# Mutations in a minibinder for pyrroline-5-carboxylate reductase

The target is pyrroline-5-carboxylate reductase from Actinomycetes.

Target sequence: MVILAVRRQDWHDALAGVRVGEDRIVINVMAGVGNDDLRRTLGTNAALVRAIPLPTIRERRSVTVVHPSHPEVNSFFARMGGALPVADEAAFNVLSALTGTLTTHYTYLATLASWAADHGIAPDDADRYVRGLFQGVGRSLGDETRSLGRLAADHETPKGNNERIRTTWFDPANVDALTKALDDLLADLA

Starting binder sequence: GKPERVVPVFKSLKTGKRITLVYFADLEKQVKNLIDMWEAISDDETEITPGKKATPEEIDDIINQN

The predicted pose of the binder on its target:
């Protein structure tokens, strides 16, 4: 089993002249590199499977999106939180685009902590408090009996602070900006 | 100049199955999460060959080992 993890802009030159035997299984974790293009570059009949392993996979707490389904690859990721086979490249690219939001979320938390520090909270206390808030959010996500929309609604009171921040910051224009960023990323992945 | 290629190999001593990573050295931070993942799921019967700089010919030999 061979895992290819090179930068999207460099992958063609990086793999030029590399040959892979037909009896190998290649796991392609390169964003925006489709298996058709990869097969042409490698000149191989080996099995090629795209995957999106998340950082939480080392804790065996995340499914790994794979395309296409392959018994050995599915079994391999089953030991690490599960495999999520998807039907086509389009579905793979949609889920791949979602992984692009992870660093934005960490940056959002860092922005909250910096805002608190700018208002006189000790930086270590701001960091600890923000982490505690969102660890609590993470635990609430484990309740699969409630939709994400229901979880949001359950944490709001009419005219309360949570409603105020959501409606003033995550307004229709901000939602449209996020959707456009995801659509643009998806178009680049295709 | 191209970035250097690093090719760690994980081999199961139980099954003889191999996992080979091919990456650029300037991506070491991103690849470290994959390496740490494979180390965390590996049992005590997994042989790890640390990655090193490799030419295209050396990469072909490592990838196509049995």
């Amino acid at each position: 089993m061979v895992i290819l993890a090179v930068r999207r802009q460099d992958w063609h030159d990086a793999l030029a002249g590399v040959r892979v035997g037909e009896d190998r299984i290649v796991i392609n974790v390169m964003a925006g590199v489709g298996n058709d293009d990869l097969r042409r570059t490698l000149g191989t009949n080996a099995a090629l499977v795209r995957a999106i392993p998340l950082p939480t996979i080392r804790e065996r707490r995340s499914v790994t999106v794979v395309h296409p389904s392959h018994p050995e690859v599915n079994s391999f990721f089953a030991r690490m939180g599960g495999a999520l086979p998807v039907a086509d490249e389009a579905a793979f690219n949609v889920l791949s685009a979602l992984t692009g939001t992870l660093t934005t979320h960490y940056t959002y938390l860092a922005t909250l902590a910096s805002w608190a520090a700018d208002h006189g909270i000790a930086p270590d206390d701001a960091d600890r408090y923000v982490r505690g808030l969102f660890q609590g959010v993470g635990r609430s996500l484990g309740d699969e009996t409630r939709s994400l929309g229901r979880l949001a609604a359950d944490h709001e009171t009419p005219k309360g602070n949570n409603e105020r921040i959501r409606t003033t910051w995550f307004d229709p224009a901000n939602v449209d900006a996020l959707t456009k960023a995801l659509d643009d990323l998806l178009a680049d992945l295709a | 100049g191209k970035p250097e290629r690093v090719v760690p190999v994980f081999k199961s001593l139980k099954t003889g199955k191999r996992i080979t990573l091919v990456y650029f050295a300037d991506l070491e931070k991103q690849v470290k999460n994959l390496i740490d993942m494979w180390e965390a799921i590996s049992d005590d019967e997994t042989e790890i060959t640390p990655g090193k700089k490799a030419t295209p010919e050396e990469i072909d030999d490592i990838i196509n080992q049995n």

All structures and outcomes described here are computed predictions, and none has been checked by experiment.

Step 1. Asn64Thr alters the binder's second helix, where Asn64 hydrogen-bonds to the backbone of target Arg19 and Gly21 and, through its own backbone, to target Arg24. Predicted affinity is lower, and the starting sequence remains the working design. The mutant has no reliable modelled position on the target. Threonine branches at its beta carbon, which may suit this helix end poorly.

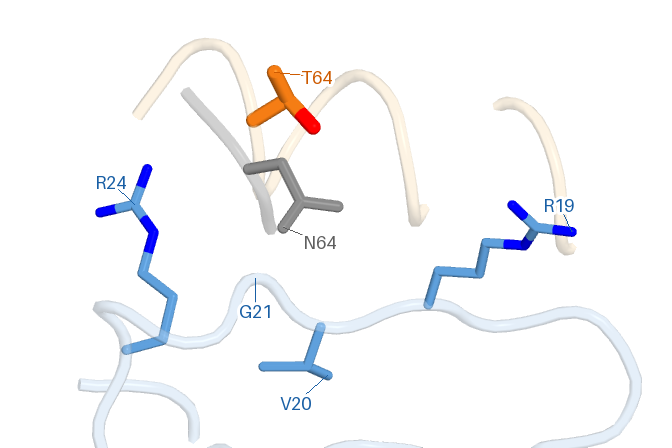
Asn64Thr, with the old side chain in gray, the new one in orange, and target Arg19, Val20, Gly21 and Arg24 in blue. Each close-up shows one of several predicted models, with close polar atoms joined by dashes; some don't hold up in repeat predictions, and the text doesn't count them.

Step 2. Phe24Arg replaces a ring on the binder's second strand that rests against target Val6, Asp10 and Ala14. The mutation lowers predicted affinity and is set aside. The binding arrangement becomes too uncertain to assign contacts. A long, positive side chain may be hard to accommodate near target Arg7.

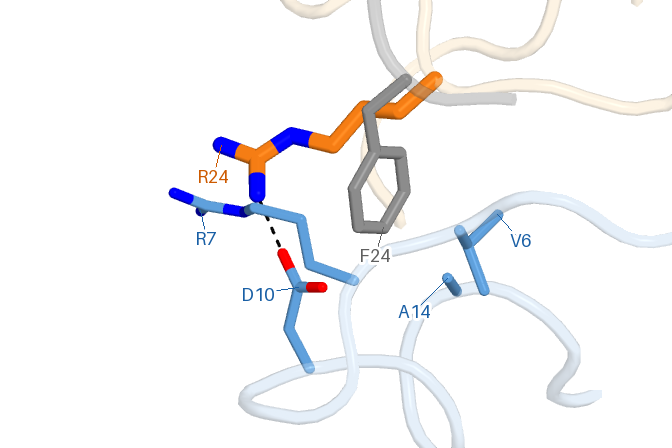
Binder mutation Phe24Arg beside target Val6, Arg7, Asp10 and Ala14.

Step 3. Ile63Thr changes a second-helix residue that lies against target Val2 and Val20 and hydrogen-bonds through its backbone to target Arg24. Predicted affinity comes out lower, so Ile63 stays. No dependable complex emerges, but the smaller, polar threonine would probably cover the hydrophobic valines less well.

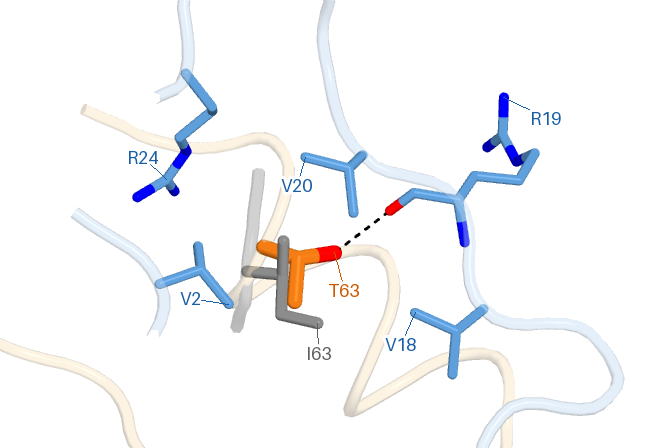
Ile63Thr among target Val2, Val18, Arg19, Val20 and Arg24.

Step 4. Asp60Ser shortens a second-helix residue that touches target Val18 and Arg19 and hydrogen-bonds to the Arg19 backbone. Predicted affinity is higher, and Ser60 enters the working design. Serine keeps the bond and the contact with Arg19 while releasing Val18. Elsewhere, binder Glu57 gains a salt bridge to target Arg19, and binder Trp38 loses contact with target Ile3. A small, neutral hydroxyl may sit beside the target backbone more comfortably than a carboxylate, which is costly to remove from water.

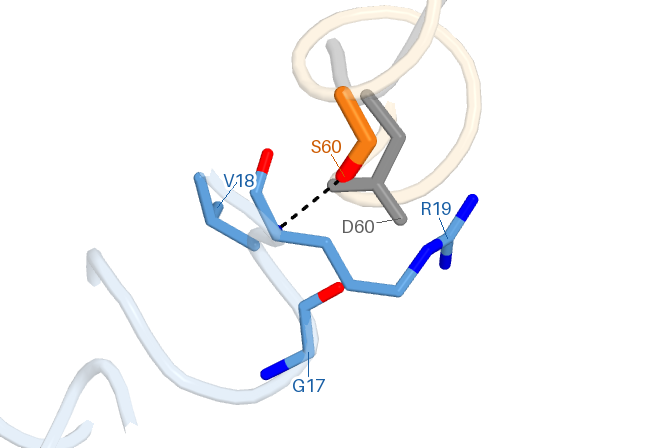
Asp60Ser next to target Gly17, Val18 and Arg19.

Step 5. Asn64Val puts a hydrophobic group in place of the binder amide that bonds to the backbone of target Arg19 and Gly21. This variant has lower predicted affinity and is dropped. Val64 retains only the backbone bond to target Arg24. Binder Asn66 also loses its bond to that arginine, and binder Lys2 leaves target Asp13. Valine shares threonine's beta branch, again suggesting an awkward shape for this site.

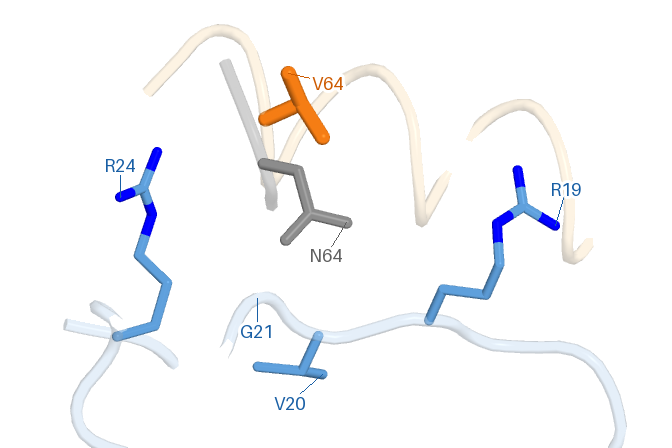
Asn64Val with target Arg19, Val20, Gly21 and Arg24.

Step 6. Asn64Trp brings a large aromatic ring to the same position, where asparagine bonds to the target loop at Arg19 and Gly21. The result is lower predicted affinity, and Asn64 is retained. Tryptophan leans on these residues without hydrogen-bonding to them, while its backbone still bonds to target Arg24. The links from binder Glu57 to target Arg19 and from binder Asn66 to target Arg24 disappear, so the ring's bulk may disturb its neighbors.

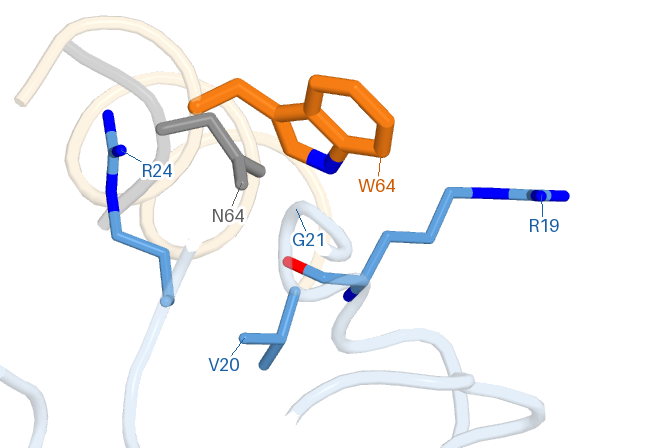
Asn64Trp alongside target Arg19, Val20, Gly21 and Arg24.

Step 7. Tyr23Trp enlarges a second-strand residue that sits against target Ala5. With tryptophan, predicted affinity is lower, and the working design keeps tyrosine. The new ring only grazes Ala5, probably because its broader shape cannot settle where tyrosine does.

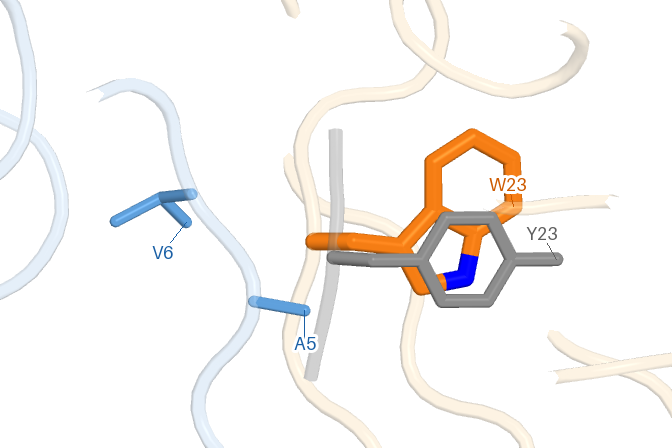
Tyr23Trp near target Ala5 and Val6.

Step 8. Ser60Ala removes the hydroxyl from the binder residue that touches target Arg19 and bonds to its backbone. Predicted affinity is lower than with serine, which stays. Alanine still touches Arg19, but the hydrogen bond and the salt bridge from binder Glu57 are gone. A new bond from the backbone of binder Ile41 to target Arg79 does not compensate. The comparison suggests that serine contributes through its hydroxyl as well as its size.

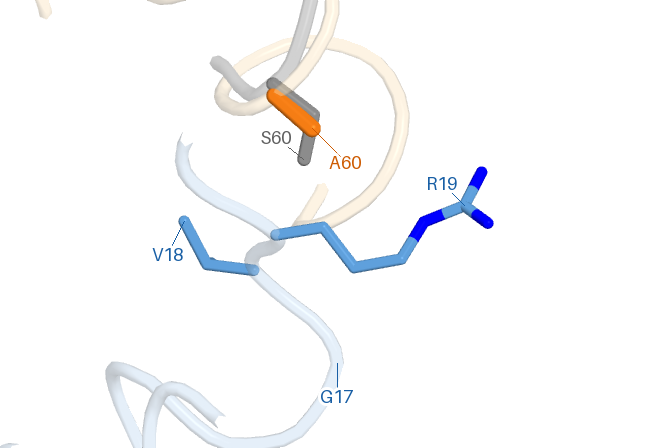
Ser60Ala beside target Gly17, Val18 and Arg19.

Step 9. Ala40Trp adds bulk to the binder's first helix, where alanine scarcely reaches target Arg60. Predicted affinity is about the same, and the mutation is not adopted. Tryptophan lies against target Arg58 and Arg60, while binder Lys2 loses contact with target Asp13. Extra contact with flexible, charged side chains may be worth little here.

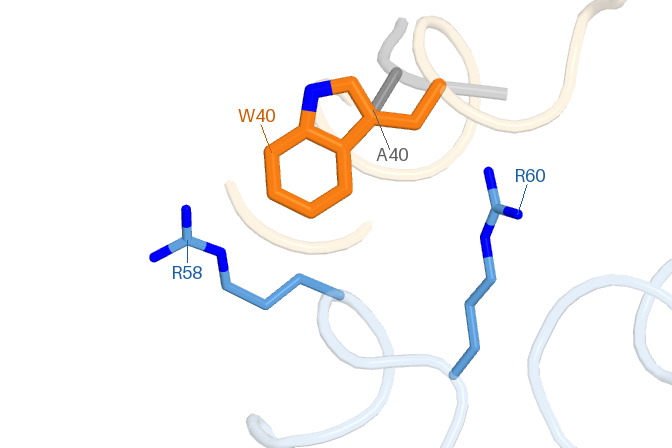
Ala40Trp with target Arg58 and Arg60.

Step 10. Phe24Gln substitutes a neutral amide for the second-strand ring, which in the working design touches target Val6, Arg7, Asp10 and Ala14. The mutation gives higher predicted affinity and is carried forward with Ser60. Glutamine stays against Val6 and Arg7 and hydrogen-bonds to Asp10 and the Arg7 backbone. Binder Trp38 regains target Ile3, while binder Arg5 loses its bond to the backbone of target Asp13. Glutamine probably satisfies polar groups that phenylalanine only covers, without the charge and length of arginine.

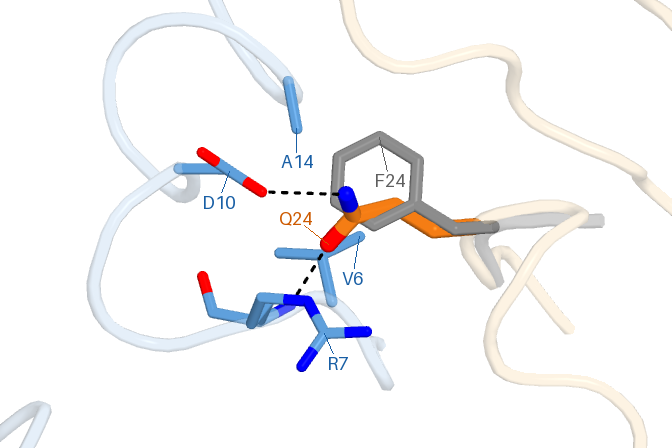
Phe24Gln among target Val6, Arg7, Asp10 and Ala14.

Step 11. Ile59Trp changes a second-helix residue that rests on target Val18. Predicted affinity is much lower, and Ile59 remains. Tryptophan still touches Val18, binder Arg5 recovers its bond to the backbone of target Asp13, and binder Trp38 reaches target Met80. These contacts do not explain so large a loss. One possibility is that the ring is too big for the space between the helix and the target.

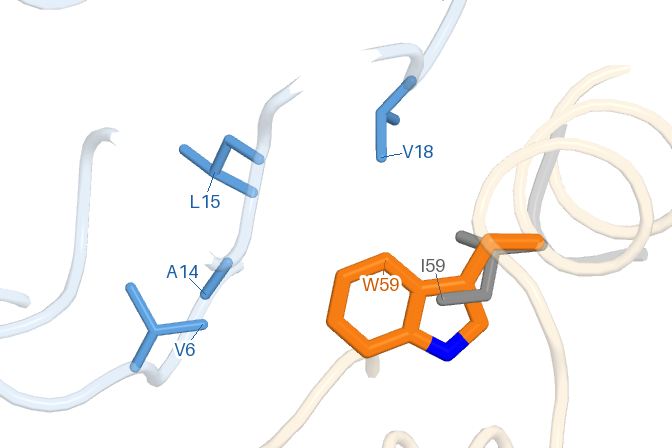
Ile59Trp with target Val6, Ala14, Leu15 and Val18.

Step 12. Asn64Trp is now made in the design carrying Gln24, where binder Asn64 still bonds to target Arg19, Gly21 and Arg24. Once more predicted affinity is lower, and asparagine is kept. This time tryptophan bonds to the Arg19 backbone and lies against target Val20 and Gly21, but neither it nor binder Asn66 bonds to target Arg24. Binder Gln24 gains a backbone pairing with target Ala5. The same outcome with different contacts suggests that the ring itself fits poorly.

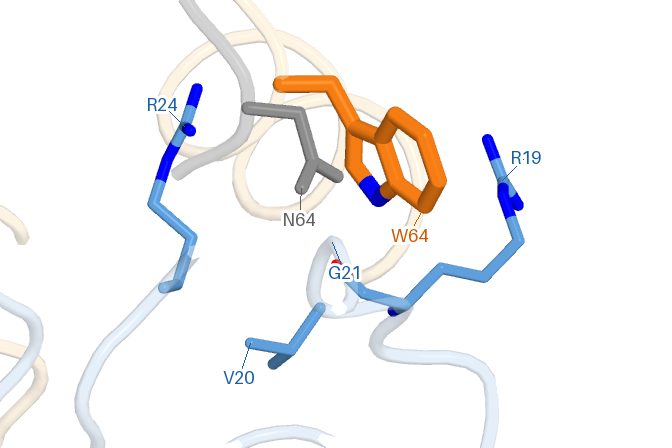
Asn64Trp near target Arg19, Val20, Gly21 and Arg24.

Step 13. Asn64Gln adds a methylene to the binder side chain that bonds to the backbone of target Arg19 and Gly21. Predicted affinity is essentially unchanged, so the working design keeps Asn64. Glutamine holds only the backbone bond to target Arg24, and binder Gln65 and Asn66 lose their bonds to that residue. Lost hydrogen bonds alone therefore cannot explain the other results at position 64. A modestly sized polar side chain without a beta branch may be what matters.

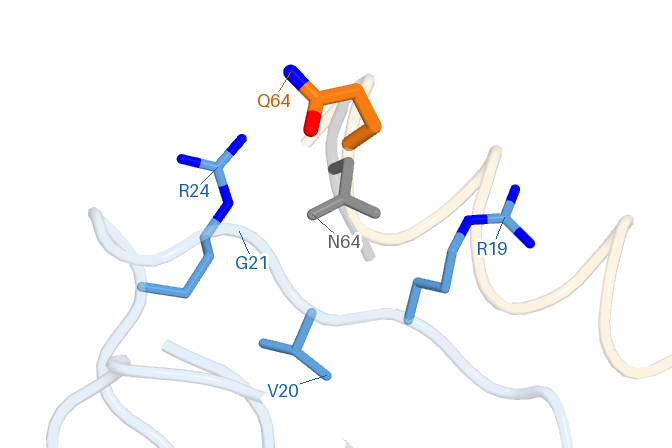
Asn64Gln beside target Arg19, Val20, Gly21 and Arg24.

Step 14. Arg5Leu alters a loop near the binder's amino terminus, where arginine touches target Ala14 and bonds to its backbone. Predicted affinity is higher, and Leu5 joins the working design. Leucine keeps the contact with Ala14 without the hydrogen bond, and the backbone of binder Gln24 pairs with that of target Ala5. A compact hydrophobic side chain may suit the methyl group of Ala14 better than a long, charged one, and the extended strand pairing may also contribute.

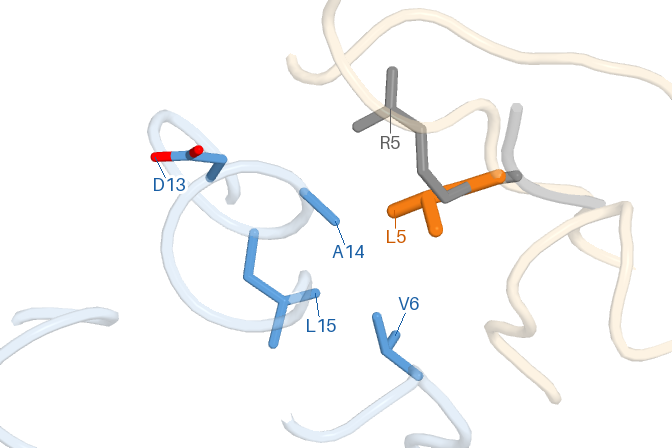
Arg5Leu with target Val6, Asp13, Ala14 and Leu15.

Step 15. Met37Leu exchanges a first-helix residue that contacts target Ile57 and Met80. Predicted affinity hardly moves, and methionine stays. Leucine keeps those partners and also touches target Arg58. The patch appears to accept either of these similarly sized hydrophobic residues.

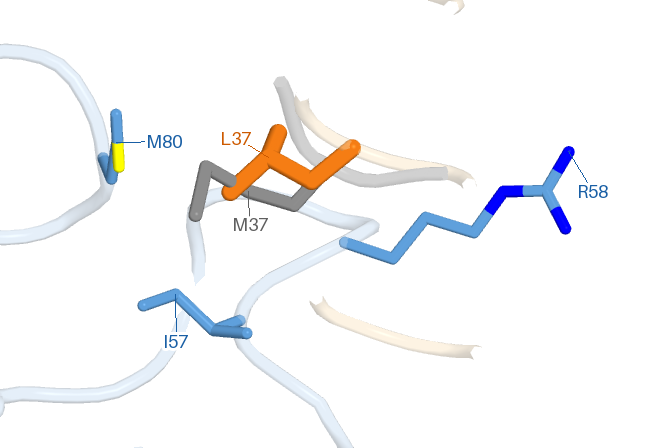
Met37Leu next to target Ile57, Arg58 and Met80.

Step 16. Asn33Arg places a positive charge on the first helix, where asparagine touches target Pro55. There is no appreciable change in predicted affinity, and the mutation is left out. Arginine finds no consistent partner on the target, which suggests that the Pro55 contact contributes little.

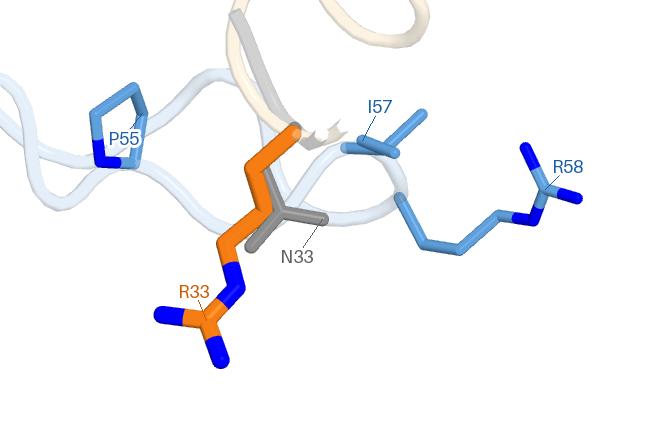
Asn33Arg near target Pro55, Ile57 and Arg58.

The best design of the series is Arg5Leu/Phe24Gln/Asp60Ser. Its predicted affinity is much higher than that of the starting binder, and its interface is modelled with confidence.

Final binder sequence: GKPELVVPVFKSLKTGKRITLVYQADLEKQVKNLIDMWEAISDDETEITPGKKATPEEISDIINQN

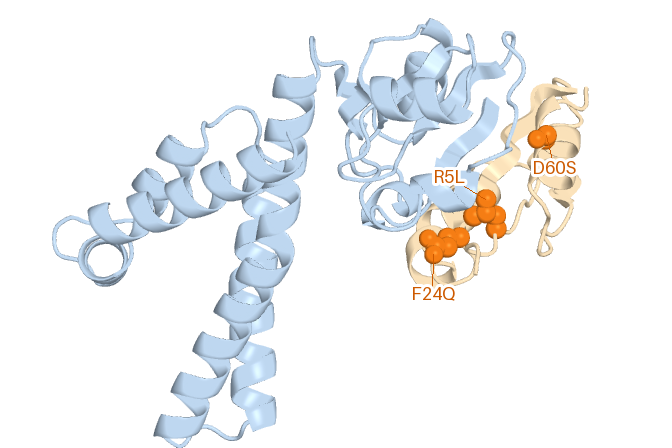
The final complex, with the target in pale blue, the binder in pale orange, and the side chains changed by Arg5Leu/Phe24Gln/Asp60Ser as orange spheres.

Against this target, the predictions favor a binder strand that pairs through the backbones of Arg18, Thr20, Val22 and Gln24 with target Met1, Ile3 and Ala5. Hydrophobic side chains flank this pairing. Binder Ile19, Leu21, Met37, Trp38 and Ile41 cover the surface formed by target Ile3, Ile57, Phe76 and Met80, while binder Ile59 and Ile63 meet target Val2, Val18 and Val20. Binder Asp26 and Asp36 add salt bridges to target Arg7 and Arg58, though no mutation tests their contribution.

At the binder positions examined, the predictions favor leucine at 5, tyrosine at 23, isoleucine at 59 and 63, and either methionine or leucine at 37. Where the binder meets the target's loop backbones, they prefer neutral polar groups: glutamine at 24, serine at 60, and asparagine or glutamine at 64. Arginine at 33 and tryptophan at 40 bring no predicted gain. The changes to avoid are arginine at 24, alanine at 60, threonine at 63, threonine or valine at 64, and tryptophan at 23, 64 and especially 59.